# Fitting a minibinder to a bacterial pirin-domain protein

This site on a bacterial Pirin N-terminal domain-containing protein mixes nonpolar side chains with charged groups and exposed backbone. A binder has to cover the greasy surfaces without leaving buried polar groups unpartnered. Here a 63-residue minibinder is mutated stepwise, and each mutant is compared with the best design so far, the current lead. All structures and outcomes are computed predictions, untested by experiment.

Target sequence: MSIQIIPKERQATGQFNGGEIIENKPIGFPREGGTTRPYSSLFYWAYAEAKTDSTIGLHPHEGFEIMSFVLKGGIRHYDTKLKEWKSLQAGDAQIIRAGKGIQHAEFMAKGAAMFQIWLDPNLSKTLKQPASYNDYKMDDMPLHEENGISVRTYIGGKSPFVLDAKDIEIKRLEFAKADYKKDISPEKIYSIYILEGNFLINNKEVKTDDFIIISEASEIYISSENKGKIFMVASPAKLDYKTYAEVMRERVQG

Starting binder: MSDDDIDEAVEYVIETAKIMFGNVTDEDLDEMRRVLRREVRKGFSKFSLTNLIIFLYMLGYFS

Predicted complex (target, then binder):
């Protein structure tokens, strides 16, 4: 079993529009810090917060599946295929399947916060596909209660949110005082962001804005004394294709 | 491809980098131009070059 804890101060940082939007990046290696390289099908993971109303202008994407999960407030999405703005609120999610190419812009209202998470679904295949967009309302994501916690499933089970990337599960967990144990597969990597609160995860103390990577494990044990929120992504430890990051790392290194 | 076509492709990706990387410096952009001029001559698209610059920036290649 391996457990890595990356606190906020060891995550990469970024910003848009002169600090109108600020970011910490659990997966991201900008020159401003951070050492967590892409792994599994996860290429990029940012937590973004708008300090004022702000628009990130049109910019291109190709190949990746690019998800946004709204955590607070509201955002809007525009792209060059849809040619209109779509609005999302806290709890909603969206995906851009960039395919052959698309340009998009993003508006964040003051006080909004979101995750942006990029998956490599095998770019050798998806670069040949047309771009597409979907959004999903929070109330359309399956919700159930277990062991004193509320579990909302964004990816997996009966969720309507579909990916080209394989064997992904994405869940938001909301805690009161509870102990939660889940049997898991050692063939998956669990990537966990603490949205709110203090927890023990597999006997390690973690807190708000910590990022945790668990690999080669058969169980996750989470203990909370108070209210808290966790965002969890399960992805395959091994892929049957070379990722963009792997291919480009080999090319750059020679 | 002509030098003008190369310049156009490079500047497209540079303007994209300014949008996407709020902390990018003029020194970073100059180094990106050098890398992009070399790579665009190999026939990569403006979209492919954007992915490359994002990846290299994430790795701190331009530090």

## N51G

Problem: Binder Asn51, in helix 3, hydrogen-bonds to the backbone of target Glu62 and rests against target Phe64 and Tyr244. Its own backbone also bonds to Tyr244. Is predicted binding better after N51G, or not?

Solution: Not. It is predicted to be far worse, and the starting design stays. No reliable bound arrangement emerges, so new contacts cannot be assigned. This version of the binder may depend on asparagine to position helix 3.

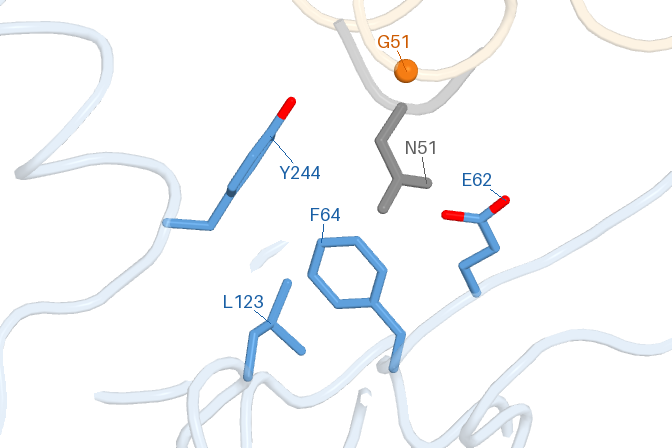
N51G is shown with the old side chain gray, the new residue orange, and target Glu62, Phe64, Leu123 and Tyr244 blue. Only one of the repeated predictions is pictured each time, with dashes for its possible hydrogen bonds; only those that persist from model to model count as bonds in the text.

## E39P

Problem: Binder Glu39, in helix 2, forms a salt bridge with target Arg251. Does E39P leave the target bound more firmly in the model than the current lead does?

Solution: Yes, more firmly, by prediction, and E39P is carried forward. Pro39 makes no lasting target contact. Binder Ile19 gains target His59, while binder Tyr12 and Leu56 lose packing. These contacts do not explain the improvement.

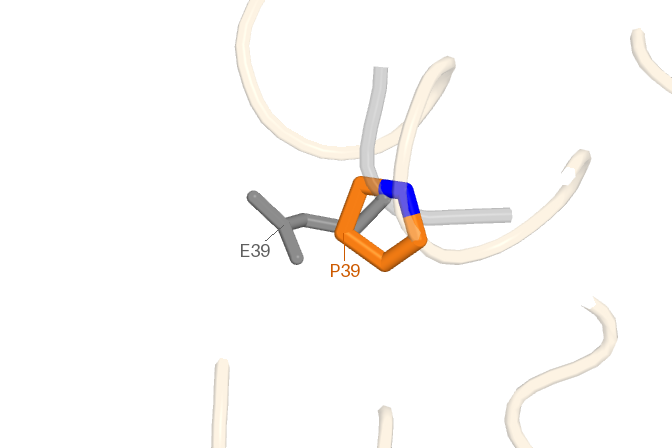
E39P is shown with the old binder laid onto the new pose and no target residue close enough to draw.

## F55P

Problem: In the current lead, Phe55 of helix 3 lies against target Tyr244 and Met248. Is F55P favourable or unfavourable for predicted binding?

Solution: Strongly unfavourable in the model, so it is dropped. The binder shifts, Pro55 meets target Phe43, and hydrogen bonds to target Gln15, Gln103 and Tyr244 disappear. Proline lacks both an aromatic face and a backbone NH, so it probably distorts the helix while covering less surface.

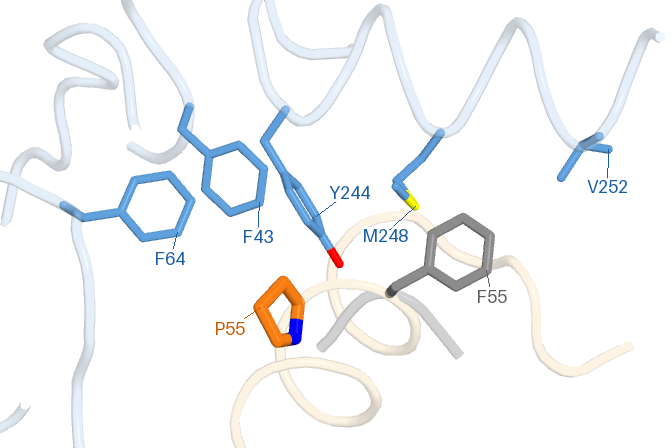
F55P is shown with target Phe43, Phe64, Tyr244, Met248 and Val252.

## T50M

Problem: Binder Thr50, in helix 3, sits against target Pro60. Does the T50M mutant represent an improvement in predicted binding?

Solution: No, a predicted regression, and threonine stays. Met50 still touches Pro60. Binder Ser48 gains a hydrogen bond to target Glu62, and binder Thr16 replaces Ile19 against target His59. The longer, more flexible side chain finds no additional partner and may fit less snugly.

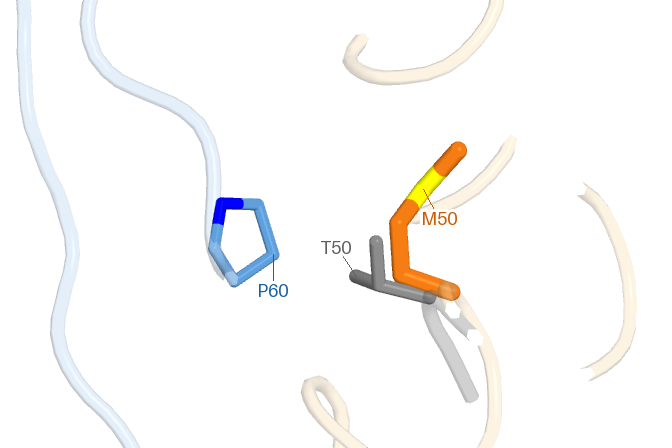
T50M is shown beside target Pro60.

## N51V and M58I

Problem: Binder Asn51 engages target Glu62, Phe64 and Tyr244. Further along helix 3, Met58 contacts target Phe29, Pro38 and Phe43. Should you expect N51V with M58I to leave binding intact, or change it?

Solution: Expect a large change for the worse; neither is kept. The model cannot place this binder reliably. Both replacements branch near the backbone, which may be awkward in a closely packed helix, but neither can be blamed alone.

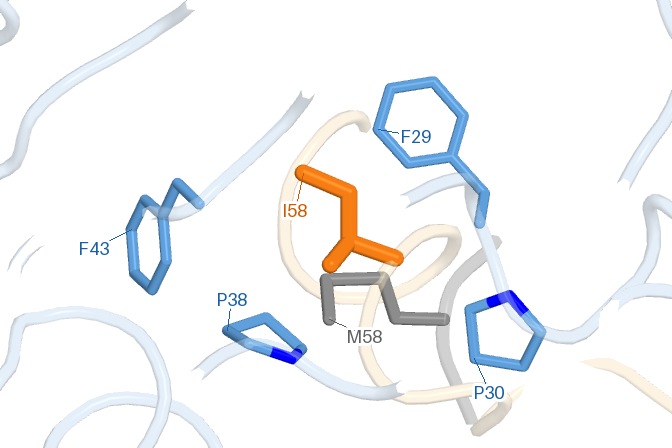
M58I is shown with target Phe29, Pro30, Pro38 and Phe43.

## I19K and F62H

Problem: Binder Ile19, in helix 1, covers target Gly57 and His59, while Phe62, in the binder's tail, has no persistent contact. What consequence do I19K and F62H have for predicted binding?

Solution: Predicted binding becomes much weaker, and both are dropped. Lys19 hydrogen-bonds to the backbone of target Leu58, His62 grazes target Arg31, and binder Met20 loses target His59. Replacing nonpolar packing with a charge is a plausible cause, though the mutations are not separated.

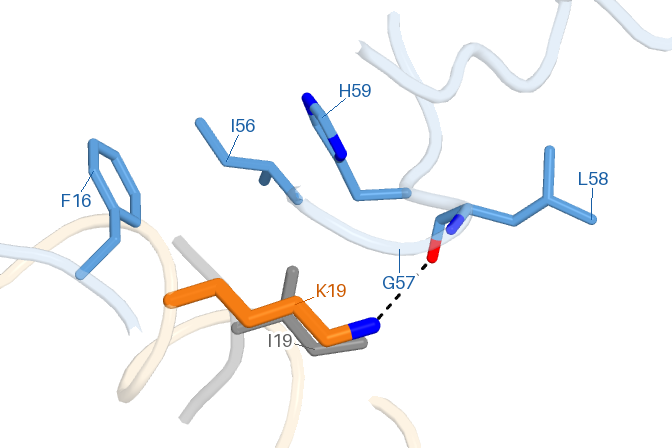
I19K is shown with target Phe16, Ile56, Gly57, Leu58 and His59.

## F47L

Problem: Binder Phe47, early in helix 3, nestles among target Pro60, His61, Glu62, Gly101 and Ile102. Is predicted binding better after F47L, or not?

Solution: Not. It is computed to be far worse, so phenylalanine stays. Leu47 misses His61 and Ile102, and binder Tyr12 loses its hydrogen bond to target Gln103. Leucine is hydrophobic too, but apparently cannot span the surface that the flat ring covers.

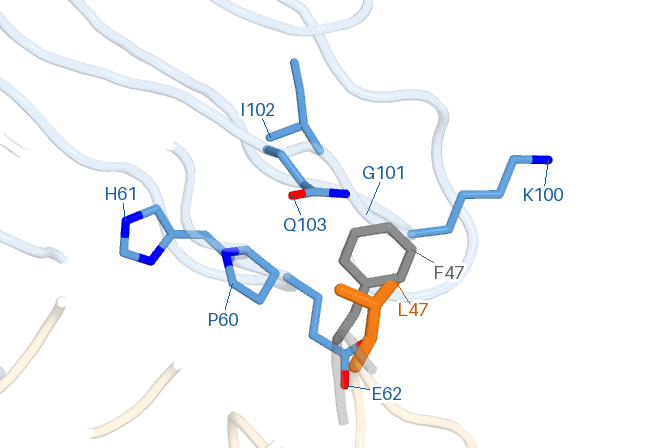
F47L is shown with target Pro60 to Glu62 and Lys100 to Gln103.

## F44W and F55Y

Problem: Binder Phe44, in the loop before helix 3, currently has no stable contact, while binder Phe55 touches target Tyr244 and Met248. Do F44W and F55Y leave the target bound more firmly in the model?

Solution: Yes, firmer binding is predicted, and both join the current lead. Trp44 only brushes target Arg251. Tyr55 adds packing against target Phe43, Ala245 and Arg249 and hydrogen-bonds to the backbones of the last two. This suggests that tyrosine contributes more, although neither mutation is tested alone.

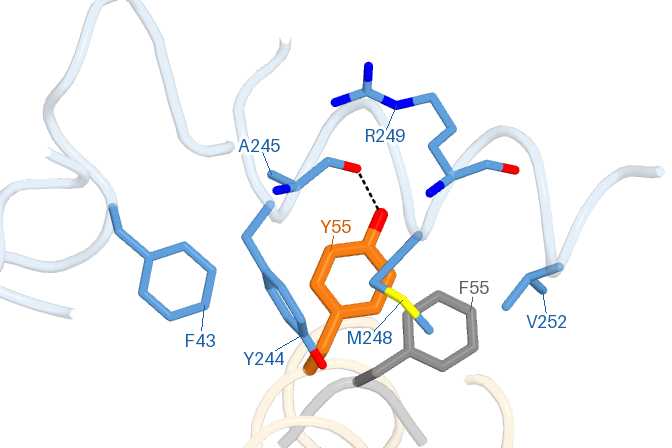
F55Y is shown with target Phe43, Tyr244, Ala245, Met248, Arg249 and Val252.

## K46Y and S48Q

Problem: In binder helix 3, Lys46 skims target Pro60 and Gln103, and Ser48 hydrogen-bonds to target Glu62 through both backbone and side chain. Is K46Y with S48Q favourable or unfavourable for predicted binding?

Solution: Unfavourable, by prediction, and the pair is dropped. Tyr46 settles against Pro60, but Gln48 retains only the backbone bond. Hydrogen bonds to target Gln15 and Gln103 also go. Serine's short hydroxyl may suit Glu62 better, though either mutation could be responsible.

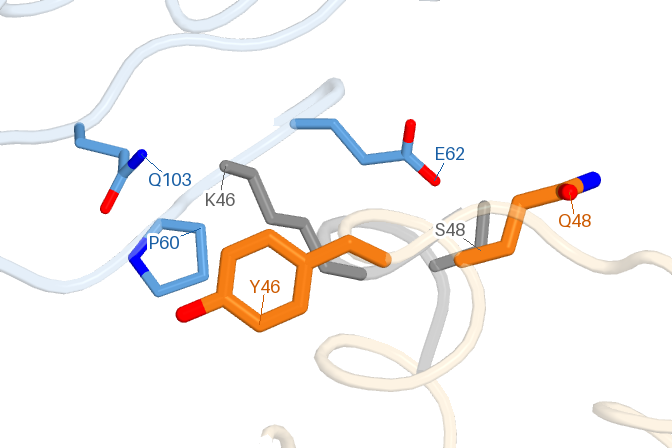
K46Y and S48Q are shown with target Pro60, Glu62 and Gln103.

## F47V and L59E

Problem: Binder Phe47 spans the target's Pro60 and Ile102 segments, while Leu59, late in binder helix 3, lightly touches target Pro30 and Arg37. Does F47V with L59E represent an improvement in predicted binding?

Solution: No; modelled binding is about the same, and the current lead stays. Val47 loses target Gly101 and Ile102, while Glu59 forms salt bridges with target Arg37 and Arg249. The charge pairing may offset the lost packing.

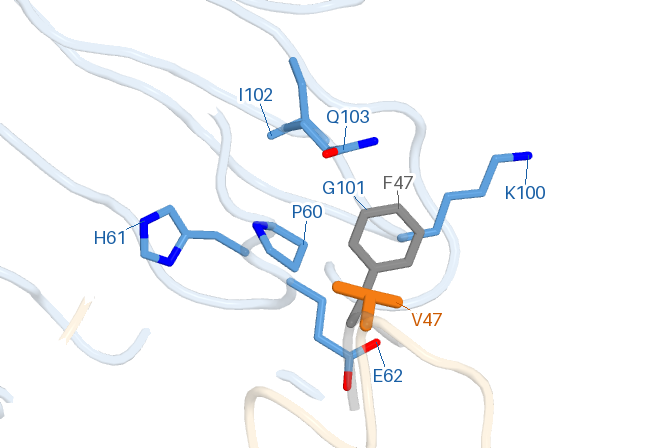
F47V is shown with target Pro60 to Glu62 and Lys100 to Gln103.

## Y55M and Y57E

Problem: Binder Tyr55 contacts target Phe43 and the helix around target Met248, bonding to that helix's backbone. Binder Tyr57, also in helix 3, leans on target Arg31. Should you expect Y55M with Y57E to leave binding intact, or change it?

Solution: Expect it to stay roughly intact; neither is adopted. Met55 retains much of the packing and adds target Phe64, but loses the hydrogen bonds. Glu57 touches target Phe29 and forms a salt bridge with Arg31. Gains and losses plausibly cancel.

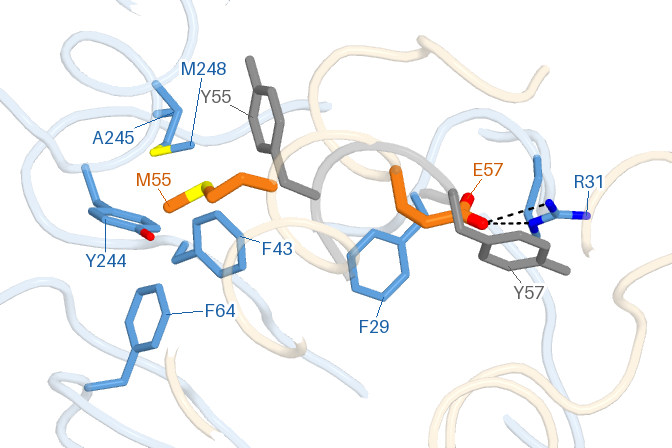
Y55M and Y57E are shown with target Phe29, Arg31, Phe43, Phe64, Tyr244, Ala245 and Met248.

## N51G and L59I

Problem: Binder Asn51 still engages target Glu62, Phe64 and Tyr244, and binder Leu59 grazes target Pro30 and Arg37. What consequence do N51G and L59I have for predicted binding?

Solution: Predicted binding becomes stronger, and both are carried forward. Gly51 keeps only the backbone bond to Tyr244, and Ile59 just reaches Pro30. Binder Ile19, Asn23 and Trp44 gain contacts with target Ile56, Arg31 and Met248, respectively, while binder Tyr55 loses some packing. N51G alone fares badly in the starting design, so context matters. Perhaps L59I or the previously retained mutations let the binder settle without asparagine.

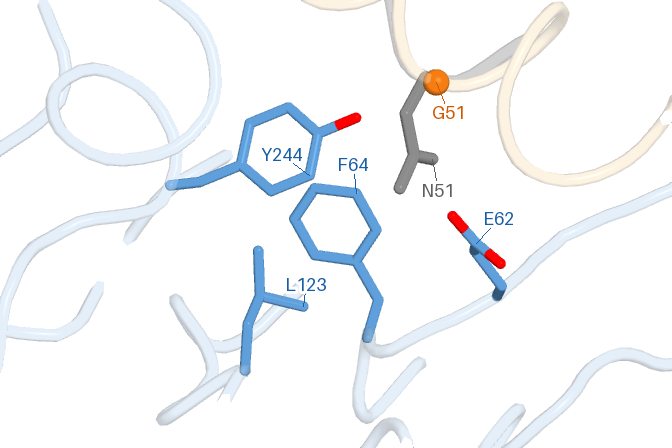
N51G is shown with target Glu62, Phe64, Leu123 and Tyr244.

## G51Y and Y57M

Problem: Binder Gly51 bonds through its backbone to target Tyr244, and binder Tyr57 rests on target Phe29 and Arg31. Is predicted binding better after G51Y and Y57M, or not?

Solution: Not. The prediction is far worse, and both are dropped. Met57 keeps the same partners and Tyr51 adds packing against target Glu62, Phe64 and Tyr244, but binder Phe47 loses target His61. A ring at position 51 may crowd the interface, though removing one at 57 could also matter.

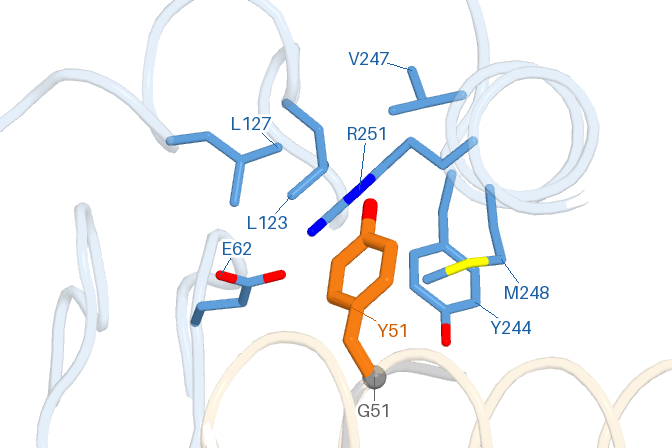
G51Y is shown with target residues including Glu62, Leu123, Tyr244 and Met248.

## G22P and N23S

Problem: In the loop after binder helix 1, Gly22 and Asn23 make backbone hydrogen bonds to target Gln15 and Arg31, respectively. Do G22P and N23S leave the target bound more firmly in the model?

Solution: No, about as firmly, by prediction, so the current lead stays. Ser23 preserves the Arg31 bond, which needs no particular side chain. Pro22 trades hydrogen bonds for packing against target Gln15 and Phe16, apparently an even exchange.

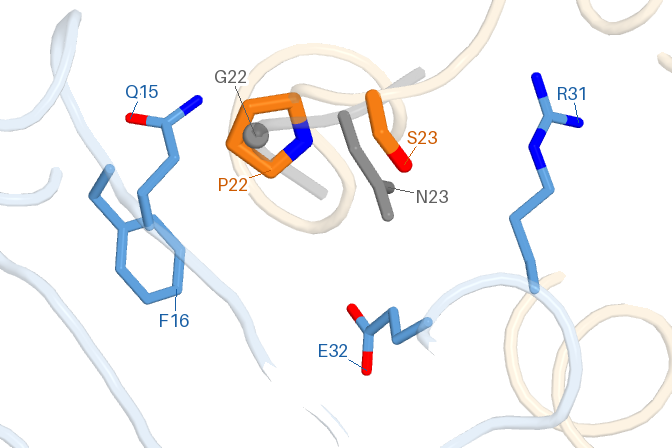
G22P and N23S are shown with target Gln15, Phe16, Arg31 and Glu32.

## F47L and T50I

Problem: Binder Phe47 contacts target Pro60, His61, Glu62, Gly101 and Ile102, and binder Thr50 shares Pro60. Is F47L with T50I favourable or unfavourable for predicted binding?

Solution: Unfavourable in the model, and neither is kept. Ile50 maintains the Pro60 contact, but Leu47 reaches only Pro60 and Glu62, and binder Ser48 loses its side-chain bond to Glu62. Given the result for F47L alone, the missing ring is the likelier cause.

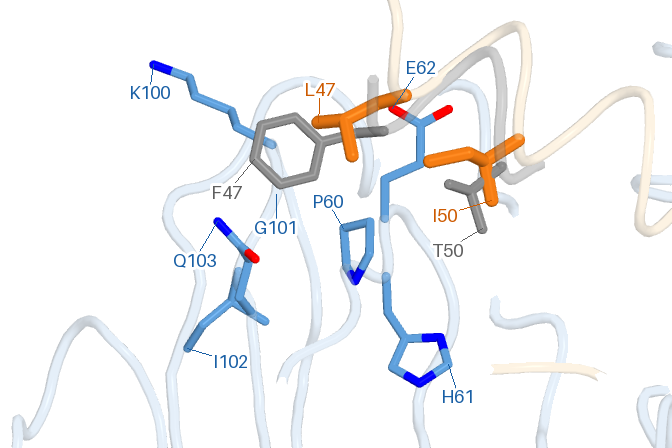
F47L and T50I are shown with target Pro60 to Glu62 and Lys100 to Gln103.

## The design with E39P, F44W, N51G, F55Y and L59I

The best design overall has a confidently modelled interface and is predicted to bind far better than the start.

Final binder: MSDDDIDEAVEYVIETAKIMFGNVTDEDLDEMRRVLRRPVRKGWSKFSLTGLIIYLYMIGYFS

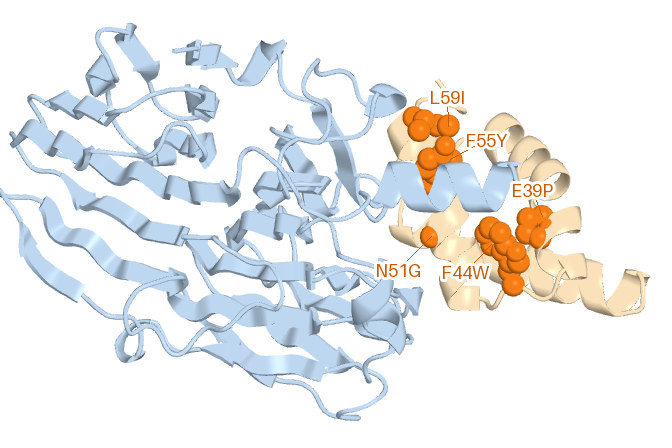
The whole final complex shows the target in pale blue, the binder in pale orange, and side chains that differ from the start as orange spheres.

## What this target wants

The predictions favour an interface carried by binder helix 3. They prefer a broad aromatic ring at position 47, across target Pro60 and Ile102, and threonine over methionine at 50. Position 55 suits a large, mostly nonpolar residue such as tyrosine against target Met248. Paired mutations more tentatively support nonpolar Ile19, Trp44 and Met58 in the binder, with Ser48 facing target Glu62. Glutamate at binder position 57 or 59 can pair with target arginines, but shows no net gain in the combinations tried.

The predictions disfavour proline at binder position 55, shrinking 47 without compensation, and possibly charge at 19 or branching or bulk at 51. Glycine at 51 is favoured only alongside the other retained mutations, so it should be judged afresh in each new background.